A valine on a helix, flanked by a proline and other nonpolar side chains, marks the site that this nanobody covers on its target, a phosphotransferase system EIIB component type 2/3 domain-containing protein from Lactobacillales. All structures here are computed, so every effect on binding is a prediction rather than a measurement.

Target sequence: MKIILVCCGSGVATSPQVANKINDFLADKELDDVVQAEPHPVETAKSRIETNPNIIVYVGIAPADDDLRETIEENNVTEIVGVPWLTGIGENEANAKVLAAVELATQKPTQ

Starting nanobody sequence: EVQLVESGGGLVQPGGSLTLSCAASGFTSSYYFDAWYRQAPGKKRELVAGIAREGKIIYMDSVKGRFTISRDNAKNSVYLQMNSLRAEDTAVYYCARWEFDDDTGEEEPHWGQGTLVTVSS

The two are predicted to dock like this:
Amino acid sequence: MKIILVCCGSGVATSPQVANKINDFLADKELDDVVQAEPHPVETAKSRIETNPNIIVYVGIAPADDDLRETIEENNVTEIVGVPWLTGIGENEANAKVLAAVELATQKPTQ
Amino acid sequence: EVQLVESGGGLVQPGGSLTLSCAASGFTSSYYFDAWYRQAPGKKRELVAGIAREGKIIYMDSVKGRFTISRDNAKNSVYLQMNSLRAEDTAVYYCARWEFDDDTGEEEPHWGQGTLVTVSS
């Protein structure tokens, strides 16, 4: 099971809301048995990415700081901004980025 | 020359109130989302509240019912009314404007310089 890590500040409900919207989209695309979005505190993101190779996407409600962004890049994780799922503004584009990242990480060599 | 300028920060006692202001200038896009973020010492920056140009509003749960975000389009300004302030609300508060562009690959808003809010008994 591949993981989309969804993070916001400490103790906030926005990452569960975003994770739910991403999971609903994945289920609509019949990908919910391959990948799932999981909400976690942003303070845990670096350690999780460093220790779990199944994390393929980082979705931040705030942009990643320099330290976290370095870890994201070093581990070949795709960073996607989570604000569109909260607002509905640019949500179609954000969903397209999720599909592209999932396709890349799960690769179907002869599509 | 886009610019976001915050003001209104200061020292306030628990239970008190404060209004933050953010004046935007130099922006030409009409497709944007304005937000207040905050960063406490040693913590990651987090979303507090946001308001879309069309008026959709978002709050983090811990501020819902205590904080109110609003916009004055004539002044190109965004406000955060903070009531019932708590020690855990102490942070530097940043105004941000997200302009959505489908081909840049860049995932950063425009930031203000920040205004400090200290809630201390």

That valine is target V83, and in the starting design it meets binder F33 of CDR1 and W98 of CDR3. CDR2 lies against target L86 and T87, while the framework reaches the target loops bearing S10 and I61 to D65. Residues are numbered sequentially along each chain, without an antibody numbering scheme. Each candidate makes one change to the binder that is the running best at that point.

The first candidate carries A52T in CDR2, where the alanine only grazes target I89. It is expected to be a stronger binder than the starting design and becomes the running best. The threonine rests against target T87 and I89, although binder K56 gives up its packing against T87. The larger, branched side chain probably fills space that a lone methyl group leaves open.

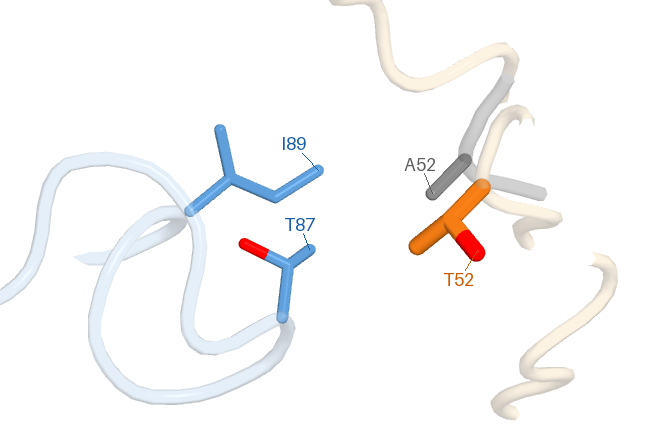
A52T beside target T87 and I89, with the old side chain in gray, the new one in orange and target residues in blue. Only one of the repeated predictions is pictured each time, with dashes for its possible hydrogen bonds; only those that persist from model to model count as bonds in the text.

F100Y adds a hydroxyl to a CDR3 phenylalanine that lies against target I89. The modelled interface improves, and the change is carried forward. The tyrosine contacts target G90 and hydrogen-bonds to target E93. Binder E107 gains contact with target P84, while binder E108 loses target P63 and a salt bridge to target R69. A ring with a polar tip may suit this border between nonpolar and charged surface.

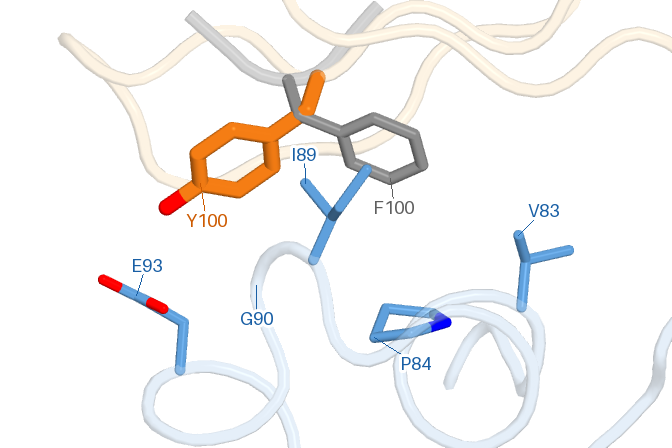
F100Y with target V83, P84, I89, G90 and E93.

In CDR3, W98L replaces a tryptophan that spans target P63, V81 and V83. This candidate is expected to be a much weaker binder and is set aside. It cannot be placed reliably on the target, so the leucine's contacts are unknown. Leucine is also hydrophobic, but presumably cannot stand in for a broad, flat ring over this patch.

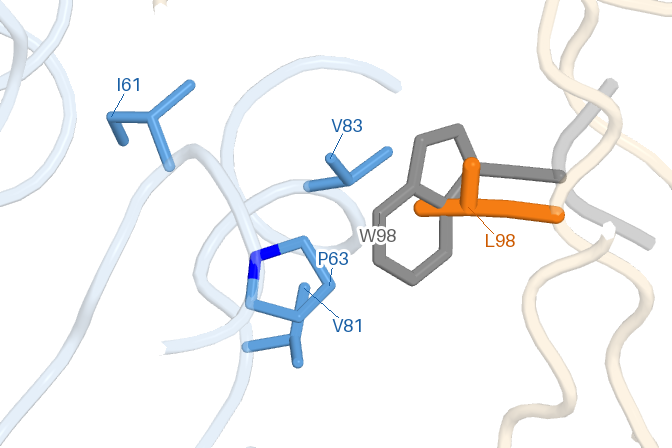
W98L with target I61, P63, V81 and V83.

E106D shortens a CDR3 glutamate that forms a salt bridge with target K97. The modelled interface deteriorates, so the glutamate stays. The aspartate has no stable partner, binder Y100 loses target G90 and E93, and binder E107 loses target P84, though binder E108 regains target P63. The likely cost is a salt bridge given up with nothing in its place at this position, together with a disturbance of the surrounding loop.

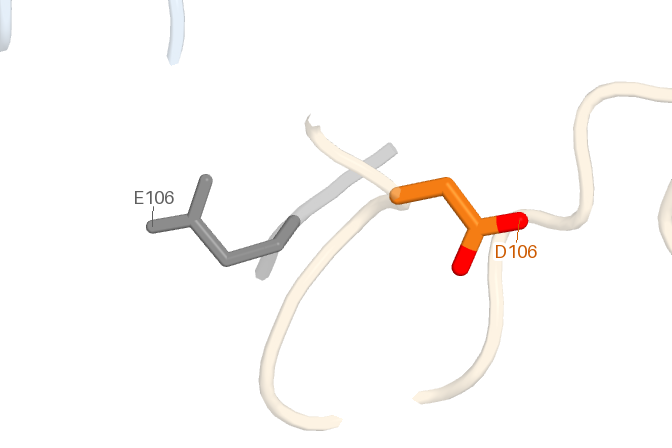
E106D, with the earlier binder superimposed on the new pose and no target residue near enough to be drawn.

W98Y puts tyrosine in place of the tryptophan lying over target P63, V81 and V83. Predicted binding is about the same, and the running best is retained. The pose shifts, with the tyrosine covering V81 and V83 while binder E108 picks up target P63 and R69. Binder T52 gains contact with target I89, but the binder's Y100 hydrogen bond and E107 packing are lost. Set beside the leucine result, this suggests that an aromatic face matters more here than tryptophan itself.

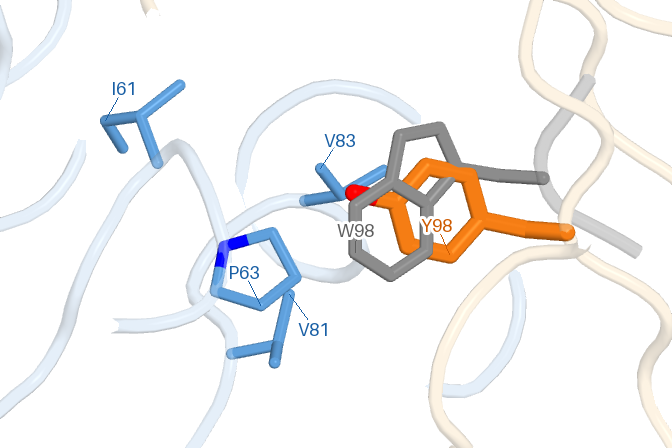
W98Y with target I61, P63, V81 and V83.

The next change, I58L, exchanges a CDR2 isoleucine resting on target L86 for its isomer. The modelled interface deteriorates sharply, and the change is dropped. No dependable binding pose emerges. Because the two side chains match in size and are similarly nonpolar, shape is the probable cause: isoleucine branches next to the backbone, and leucine one carbon farther out.

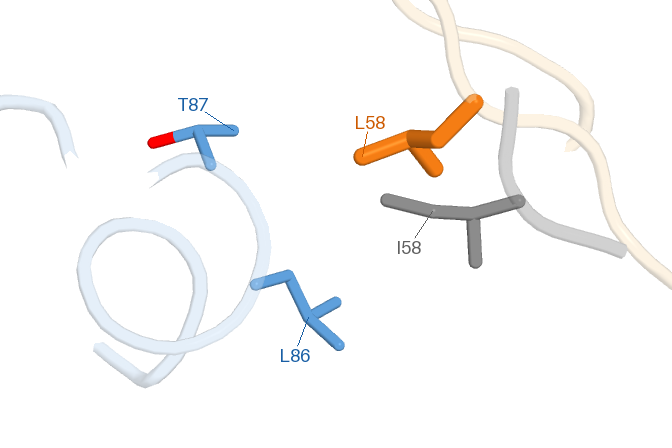
I58L near target L86 and T87.

I58F substitutes an aromatic ring for the same isoleucine and its contact with target L86. A far weaker binder is expected, and isoleucine remains. The placement of this candidate is also too uncertain to yield contacts. Extra hydrophobic bulk does not appear to replace the particular fit of isoleucine.

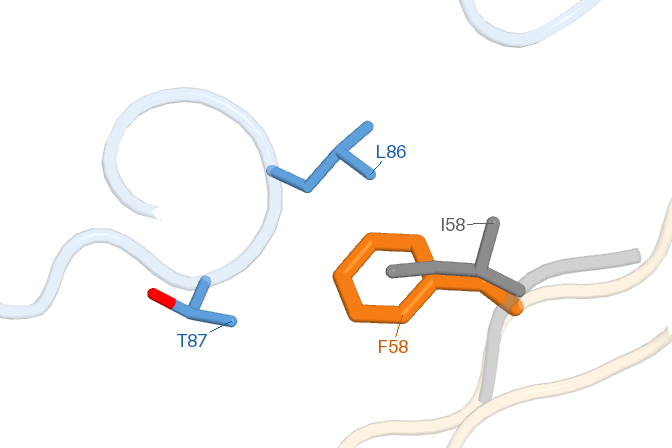
I58F near target L86 and T87.

Also in CDR2, K56L removes a lysine that hydrogen-bonds to the backbone of target L86. The modelled interface deteriorates markedly, so the lysine is kept. Leucine merely brushes target T87. Hydrogen bonds from binder E46 to target S10 and from binder Y100 to target E93 disappear, as does the contact of binder E107 with target P84. A leucine side chain cannot donate a hydrogen bond, and losing this anchor may loosen the wider interface.

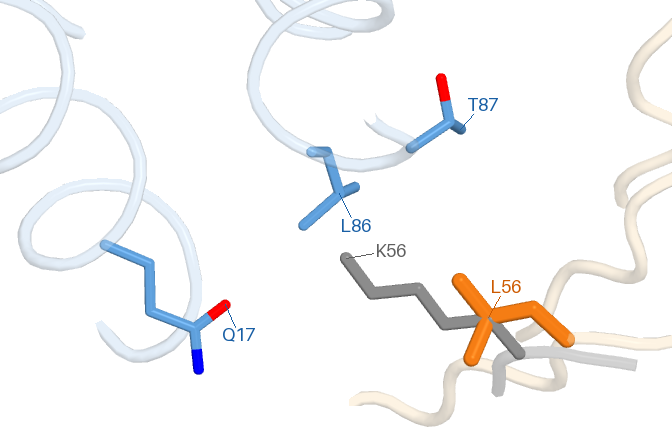
K56L with target Q17, L86 and T87.

W98V places a small, branched residue where tryptophan meets target P63, V81 and V83. The result is expected to be a much weaker binder and is not pursued. Its position on the target is unresolved. With valine and leucine both costly and tyrosine tolerated, the simplest inference is that binder position 98 needs a large ring.

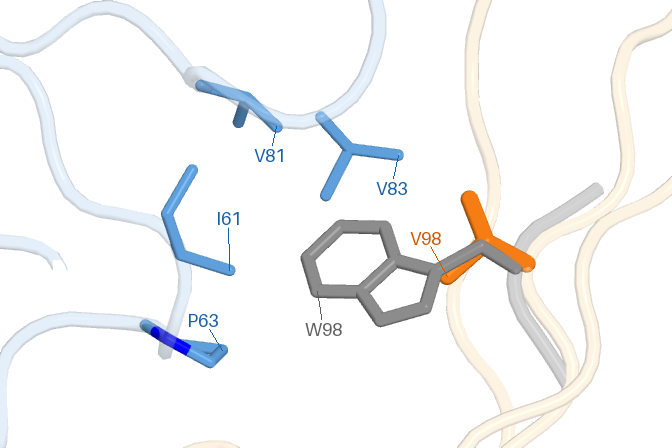
W98V, superimposed on the earlier design's pose, with target I61, P63, V81 and V83.

E106Y trades the glutamate paired with target K97 for an uncharged aromatic residue. The modelled interface is neither clearly better nor worse, and the change is not adopted. The tyrosine lies against target V83 and P84 and hydrogen-bonds to target T87. Binder E46 gains target G9 and binder E108 gains target P63 and R69, while binder E107 leaves P84. Unlike aspartate, tyrosine seems to offset the lost salt bridge with contacts of its own.

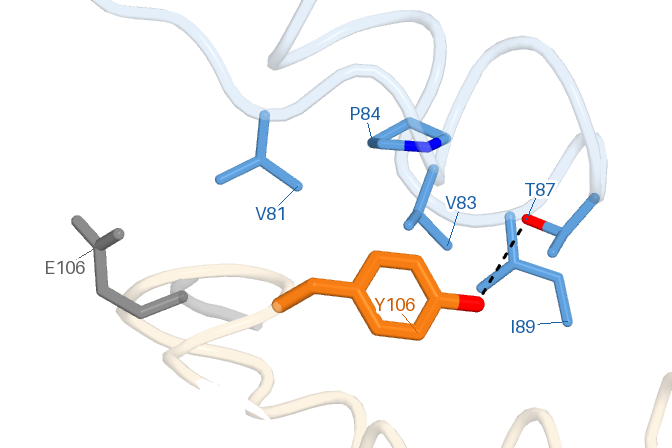
E106Y, with the earlier binder superimposed on the new pose, beside target V81, V83, P84, T87 and I89.

P109F alters a CDR3 proline that makes only glancing contact with target P63. This candidate is expected to be a stronger binder and takes over as the running best. The phenylalanine covers target A62, P63, V81 and V83, while binder W98 relinquishes P63 and V81. Binder Y31 and T52 gain packing against target I89, and binder Y37 against target I61, although the hydrogen bond from binder Y100 to target E93 is lost. The gain plausibly comes from burying a nonpolar patch that proline scarcely reaches.

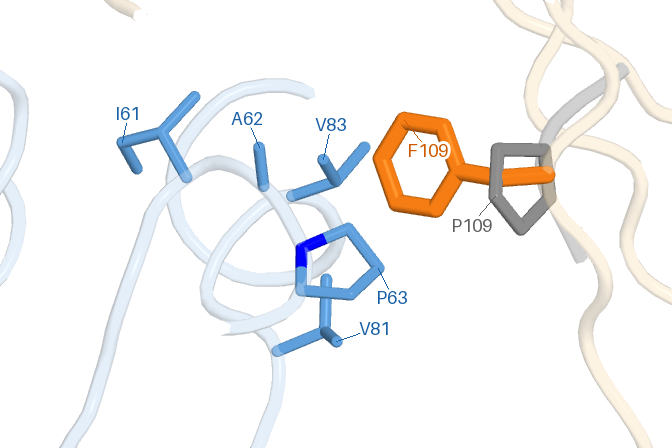
P109F with target I61, A62, P63, V81 and V83.

In CDR1, F33Y adds a hydroxyl to the phenylalanine seated on target V83 and T87. The modelled interface deteriorates severely, and phenylalanine is retained. Tyrosine touches the same residues, and the only contact lost is between binder F109 and target V81. The contacts do not explain so large an effect, though burying a hydroxyl without a partner is one possible cost.

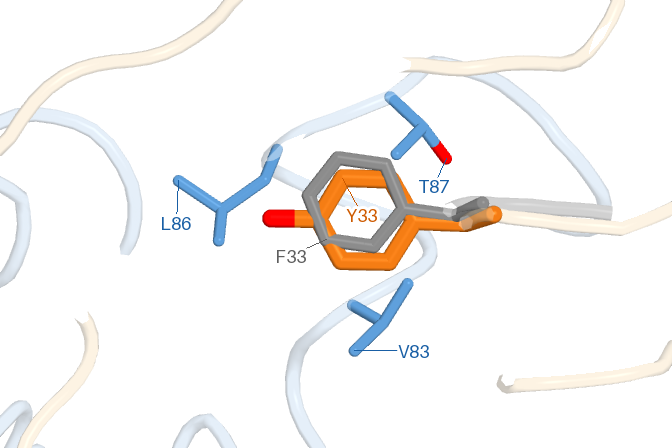
F33Y with target V83, L86 and T87.

Y100N introduces a short amide in place of the tyrosine, which now lies against target I89 and G90. A weaker binder is expected, so the running best stands. Asparagine makes no lasting contact with the target. In the framework, binder K44 and D61 lose their packing against target D65 and A13, respectively, and binder E46 loses its bond to the backbone of target S10. Asparagine is probably too small and polar to replace the ring, and the distant losses suggest a subtle change in how the nanobody sits.

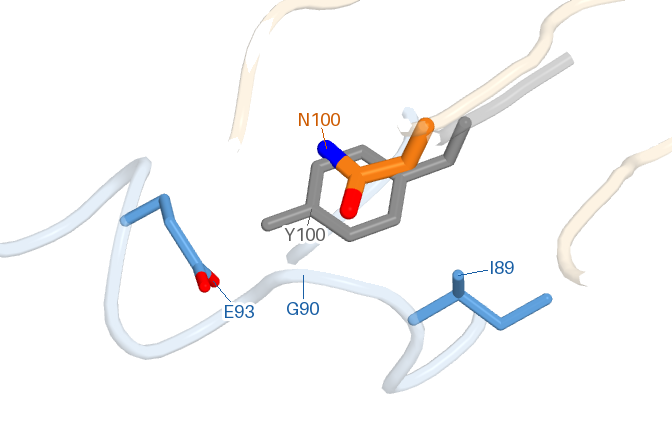
Y100N with target I89, G90 and E93.

Y31V replaces a CDR1 tyrosine in contact with target I89. The modelled interface is essentially unchanged, and the running best keeps its tyrosine. Valine touches I89 as well, with no contacts altered elsewhere. A modest nonpolar surface appears sufficient at this position.

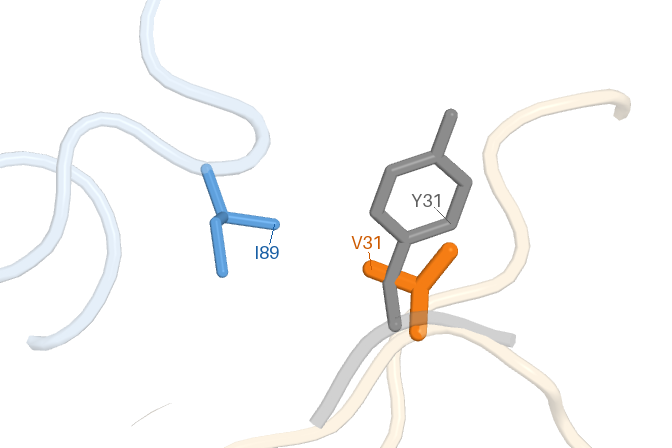
Y31V beside target I89.

With F33H, histidine takes the place of the phenylalanine on target V83 and T87. The candidate is expected to be a far weaker binder and is discarded. No trustworthy pose is available to show what histidine touches. Both histidine and tyrosine bring polar atoms to the ring, which suggests that this spot favors a purely nonpolar side chain.

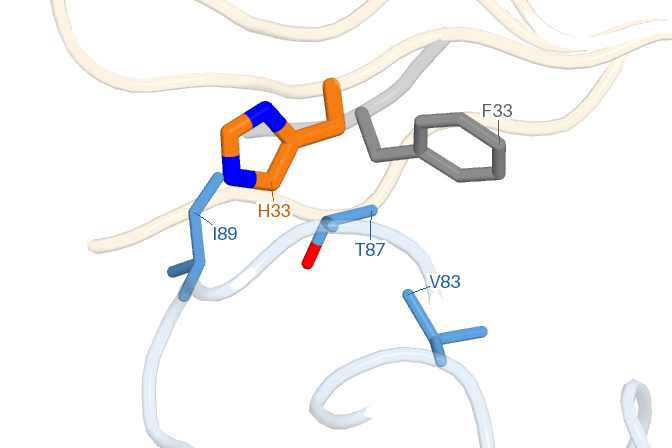
F33H, superimposed on the earlier design's pose, with target V83, T87 and I89.

F109G removes the side chain covering target A62, P63, V81 and V83. The modelled interface deteriorates greatly, and phenylalanine stays. The arrangement of the complex becomes uncertain. Glycine offers neither the packing surface of phenylalanine nor the backbone restraint of proline, so it may both uncover the patch and make CDR3 more mobile.

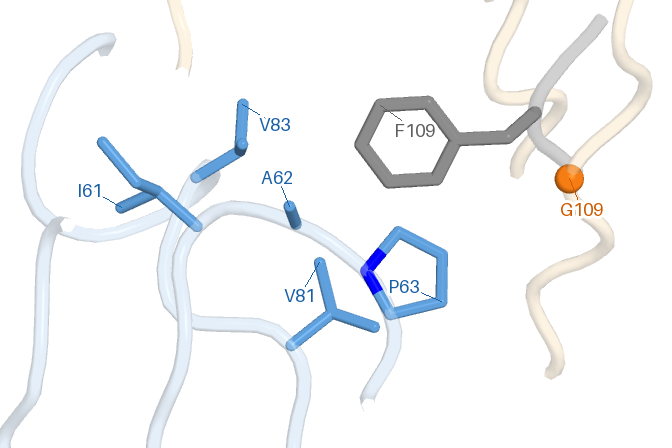
F109G with target I61, A62, P63, V81 and V83.

Y100Q puts glutamine where tyrosine meets target I89 and G90. This is expected to be a weaker binder, and the change is not kept. Glutamine only skims target I89, G90 and E93, and the same framework contacts are lost as with Y100N. Since neither amide matches tyrosine, ring packing probably contributes something that hydrogen-bonding capacity alone cannot.

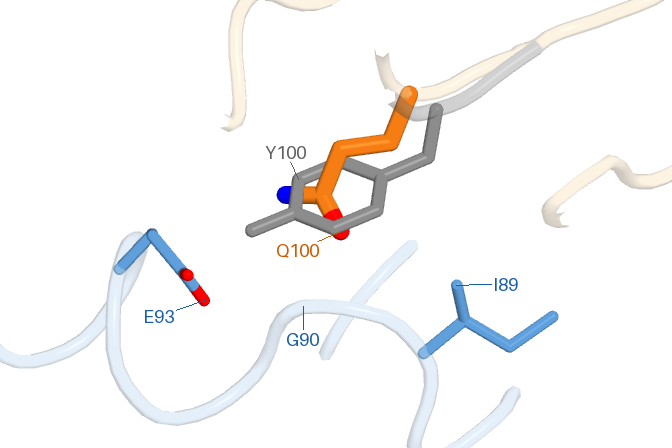
Y100Q with target I89, G90 and E93.

The best design overall is A52T+F100Y+P109F. It is expected to be a much stronger binder than the starting design, although its interface is predicted with only moderate confidence.

Final nanobody sequence: EVQLVESGGGLVQPGGSLTLSCAASGFTSSYYFDAWYRQAPGKKRELVAGITREGKIIYMDSVKGRFTISRDNAKNSVYLQMNSLRAEDTAVYYCARWEYDDDTGEEEFHWGQGTLVTVSS

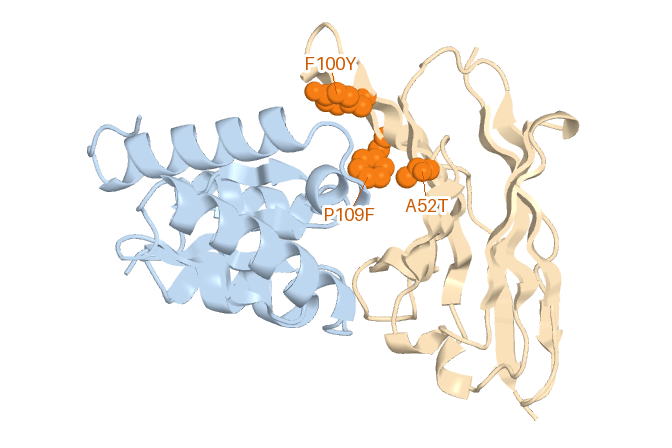
The whole final complex, with the target in pale blue, the binder in pale orange and the side chains of A52T+F100Y+P109F as orange spheres.

Against this target, the predictions favor aromatic cover of the nonpolar surface running from target A62 and P63 to V81, V83 and P84. On the binder, that means phenylalanine at 109, tryptophan at 98 (or tyrosine, tested only before P109F) and phenylalanine at 33. Along target L86 to G90, they favor binder isoleucine at 58, a lysine at 56 that bonds to the target backbone, threonine at 52 and tyrosine at 100. Binder position 31 accepts valine as readily as tyrosine, and 106 accepts glutamate or tyrosine. Polar contacts from binder Y37, K44, E46 and E107 to target I61, D65, S10 and K97, respectively, also support the modelled interface, but no candidate tests them directly.

The predictions argue against aliphatic residues at binder position 98, glycine at 109, polar rings at 33, amides at 100, aspartate at 106 and leucine at 56, as well as leucine or phenylalanine at 58. Chemical similarity is a poor guide to safety at this site, since changes as conservative as I58L and F33Y carry large predicted penalties.